Scientist: The target is a WG repeat-containing protein from Bacteroidales, and the starting design is a 73-residue minibinder.

Target sequence: MKTKTVLIVLLCLSACVYAQDSKLYKYYPDFIKDESLSGFMDVNGKIIIPAGKYADIFTDEFDKIAFVSIRGRQGIYAIDRNEQILFQVYNYEVFPDKITNGLFRIIENDKMGFANMDGQIVIKPQYKFVYPFQKNGYAIFCENGIWTKLDNEHLVLKGKWGAIDRKGTVIISPVYDGGSENYLKKDGKRYRLNSAGELILK

Starting binder: MSELSLEFKKKVREELKEYFEEAGIDDISDYHLMAKRKGDKRYFRFQDDDTDIIVIADEEDKIIDFKIFPDGQ

This is the structural model for those sequences.
């Protein structure tokens, strides 16, 4: 290989690396007129994603993924830097799921799983419902269930509840009658997980 | 966005003072603010590492509902 060819390849690799490190930043053309109209610009203020291309942008600093809504399409989606839709993000009200320890809930075909801020699916969609991960590193889930009317305004998921770790490994089998973000319920009693994955009467 | 965030946080703290005191929330000054309109409502989200607060207001910015997560504290 000639020395000139090696030098050219190295310079190209260096330039590509520096260009790929730039984050995009959310901007508003006229916040007073429309506080929902936003886009993404680079560090130099060059418009990369024009304002209004997405119905909503929920991400302030676009590193690897951003959360957006799309006109004519229900839900909130994660996109990559090529504006490819990666997956649907779990949402409540008008906002995307909270990011907890770098993980957030995703949905596909009425099943829930988890992804990270690199845009990687960490736990494939497989649960009828799963709560966000607790600080202790566990999440409470219902594998299968039926949404049942609790009262005129609320539904409850009737099913069996268990717990998983950050890899999606079942650590508490789904044999509990109720679940919340931080406890399992059976026979009128509530149990929380300690950091060792042991159930403790709450 | 910064100016709106700070002034709006002050407004929310003053208007919801009794509810925040009942929930054990002392100060939201460092909370990240997100705001969206949908229909005739405005939705505000205030969050830190532990707490997520959603405030819902009408077209005149009168607070009509709020939710604090995790619930059942």
């Amino acid at each position: 290989m000639k020395t000139k060819t090696v030098l050219i390849v190295l310079l190209c690799l260096s330039a590509c690396v520096y260009a790929q490190d730039s984050k995009l930043y959310k901007y508003y053309p006229d916040f007073i007129k429309d506080e929902s109209l936003s886009g993404f610009m680079d560090v130099n203020g060059k418009i990369i994603i024009p304002a209004g291309k997405y119905a909503d942008i929920f991400t302030d600093e676009f590193d690897k993924i951003a959360f957006v809504s799309i006109r004519g399409r229900q839900g909130i989606y994660a996109i990559d830097r090529n504006e490819q839709i990666l997956f649907q993000v779990y949402n409540y009200e008008v906002f995307p799921d909270k990011i907890t320890n770098g993980l957030f809930r995703i949905i596909e075909n009425d099943k829930m799983g988890f992804a990270n801020m690199d845009g990687q699916i960490v736990i494939k969609p497989q649960y009828k419902f799963v709560y966000p991960f607790q600080k202790n590193g566990y999440a409470i889930f219902c594998e299968n269930g039926i949404w049942t009317k609790l009262d005129n305004e609320h539904l409850v998921l009737k099913g069996k509840w268990g717990a998983i770790d950050r890899k999606g490994t079942v650590i508490i089998s789904p044999v509990y009658d109720g679940g919340s973000e931080n406890y399992l319920k059976k026979d009128g009693k509530r149990y929380r997980l300690n950091s060792a994955g042991e159930l403790i009467l709450k | 966005m910064s100016e709106l965030s700070l002034e709006f946080k002050k407004k929310v703290r003053e208007e919801l003072k009794e509810y925040f005191e009942e929930a054990g929330i002392d100060d939201i000054s460092d909370y990240h603010l997100m705001a969206k309109r949908k229909g005739d409502k405005r939705y505000f989200r205030f969050q830190d590492d532990d707490t997520d607060i959603i405030v819902i207001a009408d077209e005149e910015d009168k607070i009509i509902d709020f939710k604090i997560f995790p619930d059942g504290q």

How does the binder sit?

Colleague: All structures and outcomes here are computed predictions, not experimental results. The binder lays its strands across the target's loops. Its Met34, Lys36, Tyr43, Arg45 and Ile54 gather around target Phe95, while its Lys36, Arg42, Asp50 and Lys67 form salt bridges with target Asp56, Glu35, Lys135 and Glu93, respectively. This is our first baseline, the best design so far, against which each step is judged.

Scientist: What does Arg45Asp do in strand 2?

Colleague: It underperforms in silico. The arginine lies against target Phe95 and hydrogen-bonds to Tyr92 and the Pro96 backbone. Aspartate probably cannot reach these partners, though the variant cannot be placed reliably.

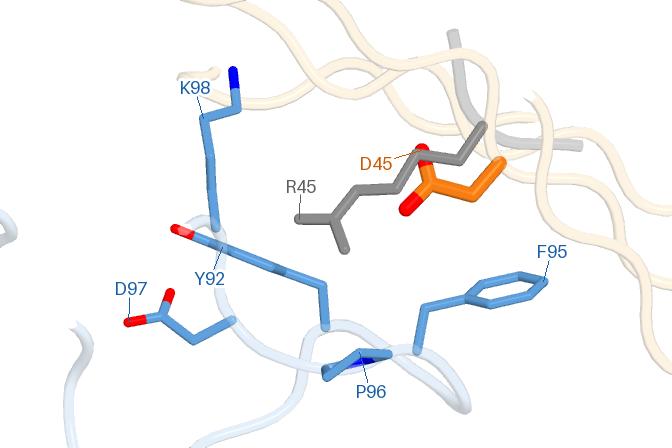
Arg45Asp, with the old side chain gray, the new one orange, and target residues including Tyr92, Phe95 and Pro96 blue. Each close-up shows one of several predicted models, with close polar atoms joined by dashes; the text goes by what most predictions agree on, which may be fewer bonds.

Scientist: And Leu4Glu, in helix 1?

Colleague: It outperforms the baseline in silico and is carried forward. Leucine has no lasting contact, whereas glutamate rests on target Phe31, perhaps through its methylene groups. The binder shifts, bringing its Phe8 onto that ring and letting its His32 hydrogen-bond to the backbone of target Phe58. These gains apparently outweigh lost packing at target Glu93 and Val94.

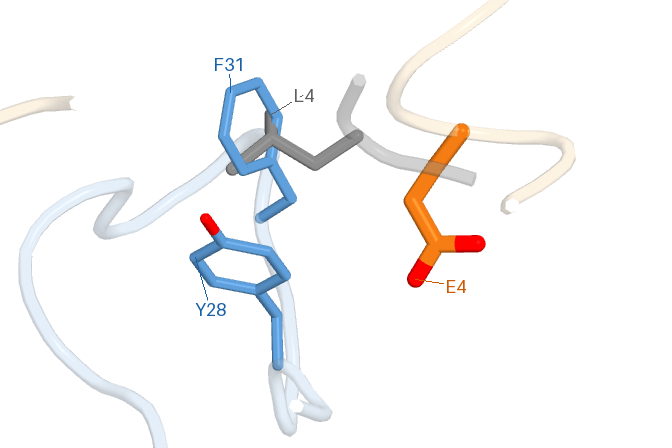
Leu4Glu near target Tyr28 and Phe31, with the old binder laid onto the new pose.

Scientist: How does Met34Trp fare in strand 1?

Colleague: By the score, it is inferior. Methionine fits among target Phe58, Phe95 and Pro96. Tryptophan keeps Phe95 and hydrogen-bonds to the Phe58 backbone, but gives up Pro96, and binder Glu4 and Phe8 leave target Phe31. The rigid ring may fit less well than a flexible chain.

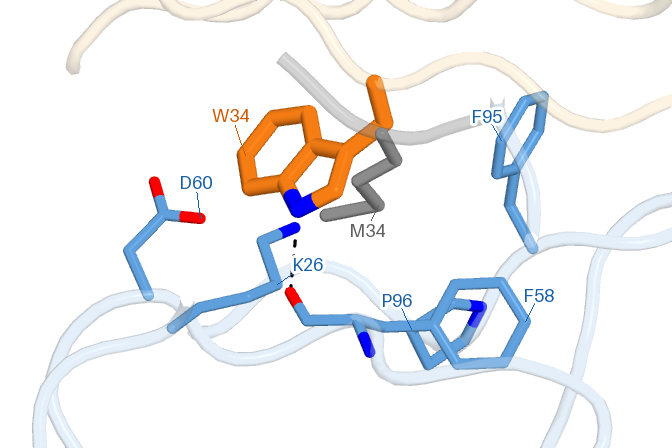
Met34Trp with target Phe58, Asp60, Phe95 and Pro96.

Scientist: What about Phe44His, in strand 2?

Colleague: That step underperforms in silico. Phenylalanine leans on target Glu35, while histidine only grazes target Phe95. The binder moves, and its Glu4 and Phe8 lose target Phe31. The larger, nonpolar ring may help set the binder's orientation.

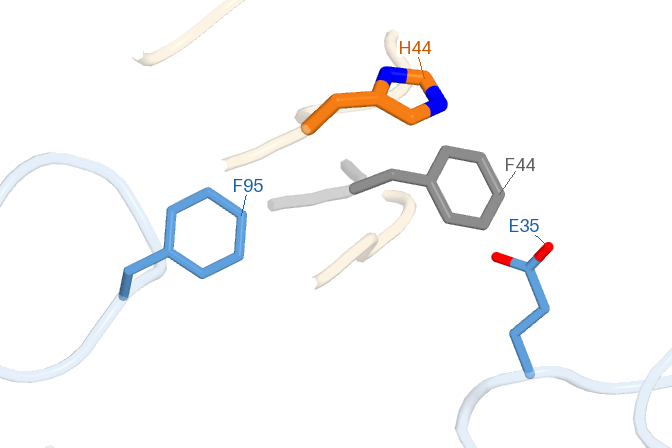
Phe44His beside target Glu35 and Phe95.

Scientist: What comes of the loop edits Phe69Lys/Gly72Glu?

Colleague: The pair is superior by the score, and both join the baseline. Position 69 only brushes target Tyr92 before and after, position 72 has no stable partner either way, and binder His32 loses its bond to target Phe58. The contacts don't explain the gain, and neither edit can be credited alone.

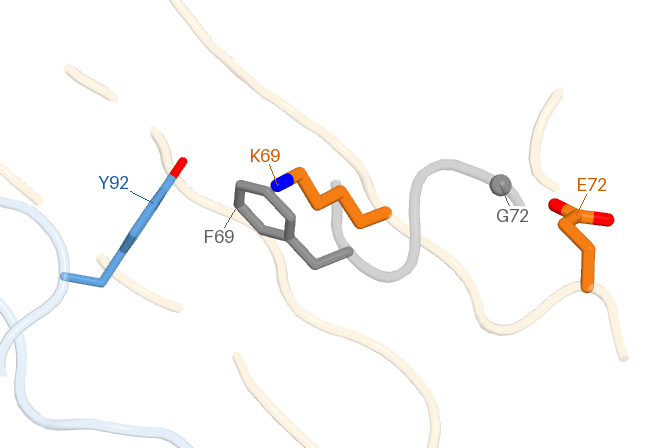
Phe69Lys/Gly72Glu and target Tyr92, with the old binder laid onto the new pose.

Scientist: And Ser5Trp, in helix 1?

Colleague: In silico, it underperforms. Both residues touch target Phe31, but with tryptophan, binder Glu4 and Leu33 lose that ring, and the Leu33 backbone loses its hydrogen bond to target Lys26. Contacts appear elsewhere, yet the bulky indole may crowd this patch.

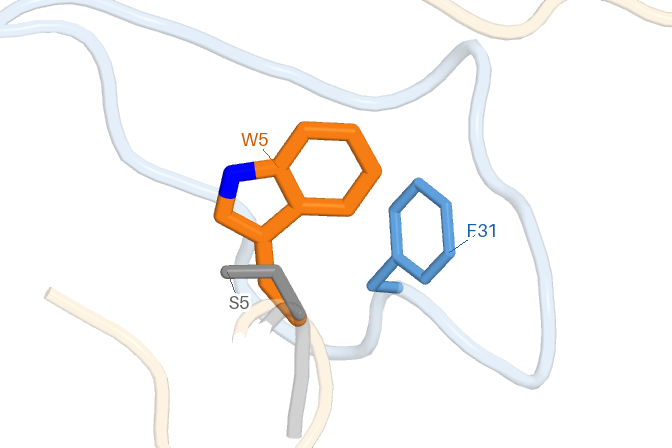
Ser5Trp next to target Phe31.

Scientist: What happens with Glu4Lys?

Colleague: It is far inferior by the score. The baseline glutamate sits against target Phe31 and Ile32, whereas lysine merely skims Asp30 and Phe31. Binder Ser5 also loses target Phe31, and binder Leu33 loses target Lys26. Reversing the charge seems to unsettle the helix's fit, although the glutamate has no salt bridge to lose.

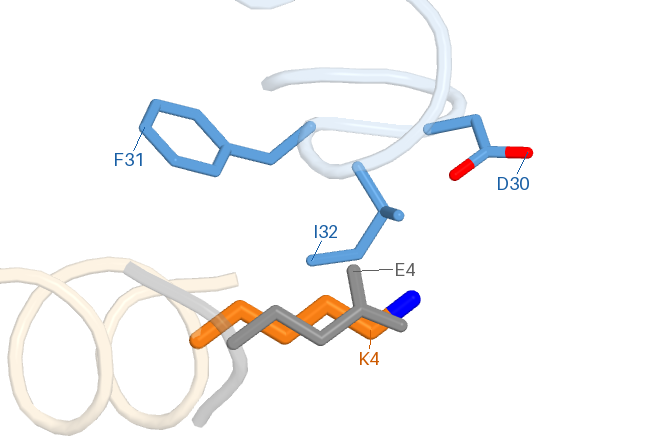
Glu4Lys with target Asp30, Phe31 and Ile32.

Scientist: How about Phe8Met, further along that helix?

Colleague: It underperforms in silico by a wide margin. Phenylalanine meets target Phe31, but methionine finds no consistent partner, and binder Ser5 and Leu33 also come off that ring. This suggests an aromatic pairing that a flexible hydrophobic chain cannot replace.

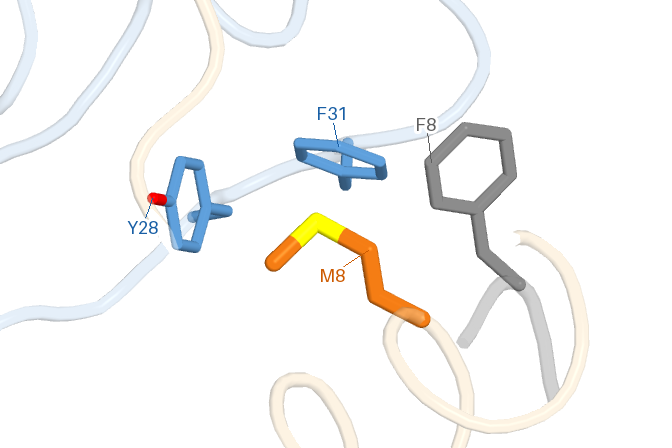
Phe8Met near target Tyr28 and Phe31.

Scientist: What does Lys36Leu/Thr51Asp do, in strands 1 and 3?

Colleague: This step is inferior by the score. Leucine keeps the lysine's packing against target Asp56, Phe58 and Val94 and adds Phe95, but cannot form the salt bridge to Asp56, which passes to binder Lys38. Position 51 hardly reaches target Lys98 in either form. A nonpolar group beside an acid could be costly, but the two edits aren't separated.

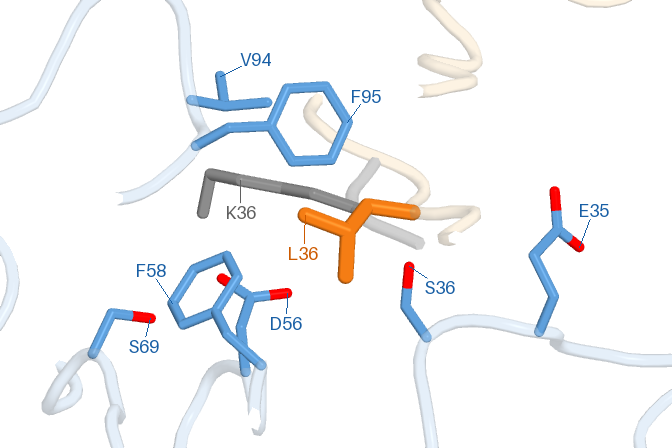
Lys36Leu among target Asp56, Phe58, Val94 and Phe95.

Scientist: And Glu4Ile?

Colleague: It underperforms heavily in silico. Isoleucine holds neither target Phe31 nor Ile32, and binder Ser5 and Leu33 lose their contact with the ring too. Like the original leucine, it has no regular partner, so hydrophobicity alone seems insufficient here.

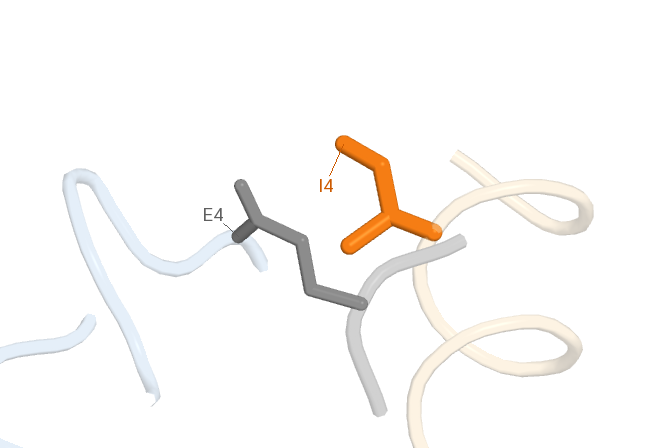
Glu4Ile, with the old binder laid onto the new pose and no target residue close enough to draw.

Scientist: What about Glu4Tyr/Phe44Asn?

Colleague: By the score, that combination is far inferior. It replaces the glutamate against target Phe31 and Ile32 and the ring against target Glu35. No dependable binding arrangement emerges, so the new contacts are unknown, and either edit or both could be responsible.

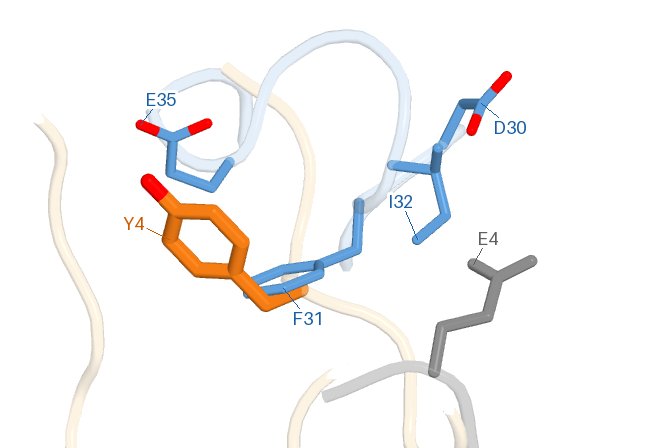
Glu4Tyr near target Phe31 and Ile32, with the variant laid onto the earlier design's pose.

Scientist: How does Phe44Asp/Asp71Gln do?

Colleague: It underperforms greatly in silico, and its placement is again uncertain. In the baseline, the binder's loop residue Asp71 makes only glancing contact with target Lys135. Aspartate at 44 removes a ring and might repel target Glu35, though its effect isn't isolated.

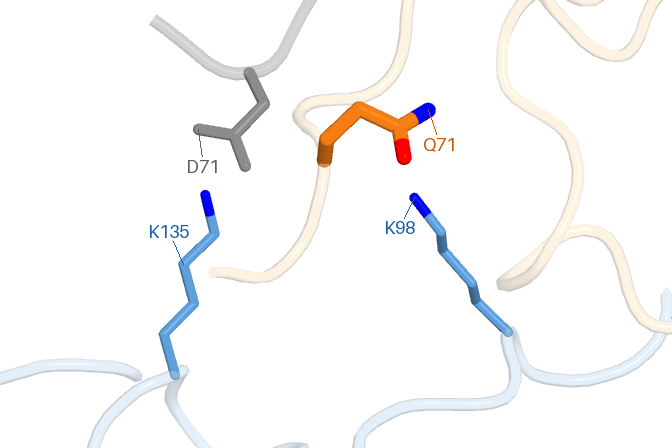
Asp71Gln near target Lys98 and Lys135, with the variant laid onto the earlier design's pose.

Scientist: And Met34Tyr/Tyr43Asn, in strands 1 and 2?

Colleague: The result is far inferior by the score. Tyrosine at 34 keeps target Phe95 but loses Phe58 and Pro96. Asparagine at 43 retains target Val94 and Phe95 and adds a hydrogen bond to the Glu93 backbone. The binder shifts, and its His32 and Leu33 lose their bonds to target Asp60 and Lys26. A poorly fitting ring at 34 would echo the tryptophan, but both edits may contribute.

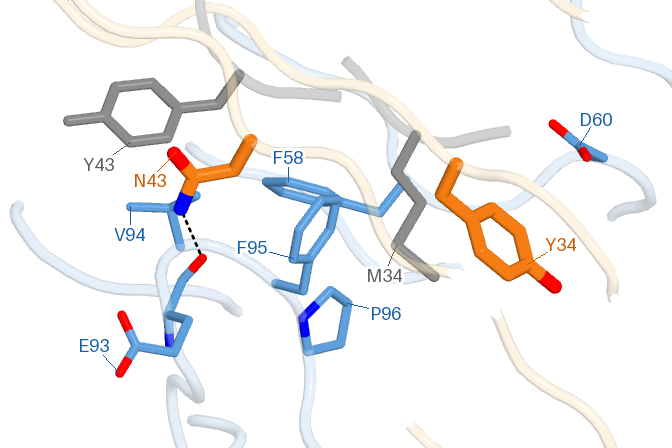
Met34Tyr/Tyr43Asn with target Phe58, Glu93, Val94, Phe95 and Pro96.

Scientist: What follows from Arg37His, in strand 1?

Colleague: In silico, it underperforms sharply. Arginine forms salt bridges with target Asp34 and Glu35 and lies along Ser36. Histidine touches and hydrogen-bonds to Glu35 alone, and the binder changes position. Being shorter and mostly neutral, histidine probably cannot serve both acids.

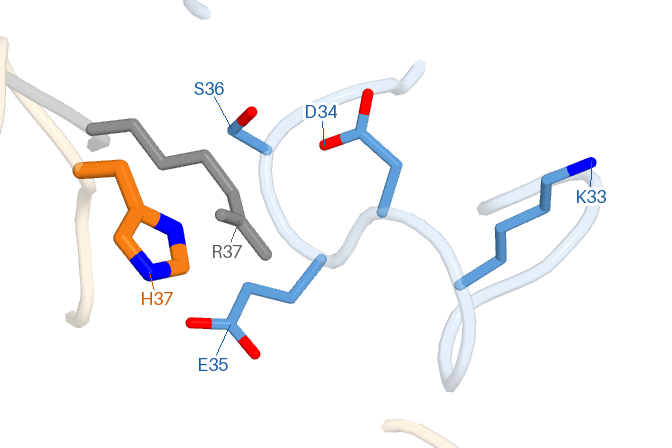
Arg37His beside target Asp34, Glu35 and Ser36.

Scientist: What about Met34Arg?

Colleague: It is inferior by the score, and by a lot. Arginine gains a salt bridge to target Asp60 and keeps Phe95, but abandons Phe58 and Pro96. The binder moves, with its Glu4 and Leu33 leaving target Phe31. The charge pair apparently cannot repay the lost nonpolar fit.

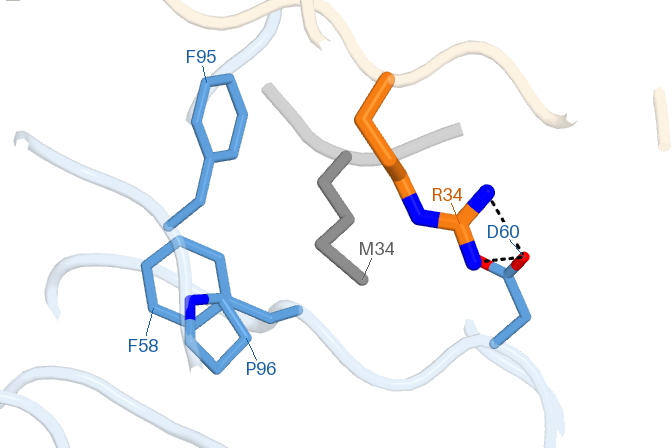
Met34Arg with target Phe58, Asp60, Phe95 and Pro96.

Scientist: And Ser5Ile?

Colleague: This edit outperforms the baseline in silico and is kept. Serine touches only target Phe31, while isoleucine reaches Tyr28 as well. Binder His32 regains its bond to target Phe58, and binder Asp50 and Lys67 pair with target Lys135 and Glu93, though binder Glu4 slips off target Phe31. A medium-sized hydrophobic side chain seems to suit the two rings better than tryptophan does.

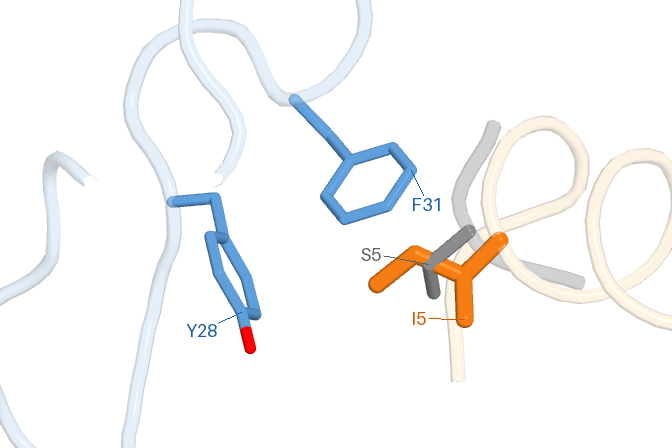
Ser5Ile beside target Tyr28 and Phe31.

Scientist: Which design is best overall?

Colleague: The one carrying Leu4Glu/Ser5Ile/Phe69Lys/Gly72Glu. It is far superior to the start by the score, and its interface is predicted with confidence. Here its Glu4 rests on target Ile32, and its Glu72 hydrogen-bonds to target Asn182.

Final binder: MSEEILEFKKKVREELKEYFEEAGIDDISDYHLMAKRKGDKRYFRFQDDDTDIIVIADEEDKIIDFKIKPDEQ

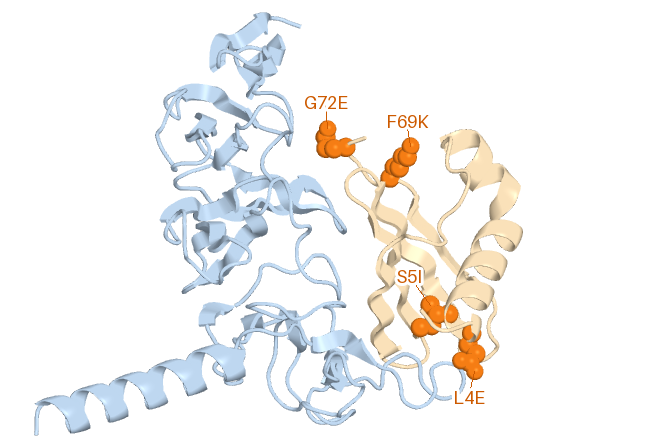
The whole final complex, with the target pale blue, the binder pale orange, and side chains that differ from the start as orange spheres.

Scientist: So what does this target want from a binder?

Colleague: The predictions favor close packing on two aromatic patches, with complementary charges around them. At target Tyr28, Phe31 and Ile32, they favor a binder helix with isoleucine at 5, phenylalanine at 8 and glutamate at 4, which does better than leucine, isoleucine or lysine. At target Phe58, Phe95 and Pro96, they favor flexible, nonpolar methionine at binder position 34.

Around those patches, the preferred binder keeps Arg37 for target Asp34 and Glu35, Phe44 against target Glu35, and Arg45 reaching the backbone of target Pro96. Binder Lys36 and Tyr43 also stay, and Lys69 with Glu72 helps, although the evidence for these comes only from paired edits.

The edits to avoid are large rings or arginine at 34, tryptophan at 5, loss of the phenyl rings at 8 and 44, and shorter, neutral or acidic replacements for those two arginines. A new hydrogen bond or salt bridge is no guarantee of better predicted binding when packing on the aromatic patches is lost along the way.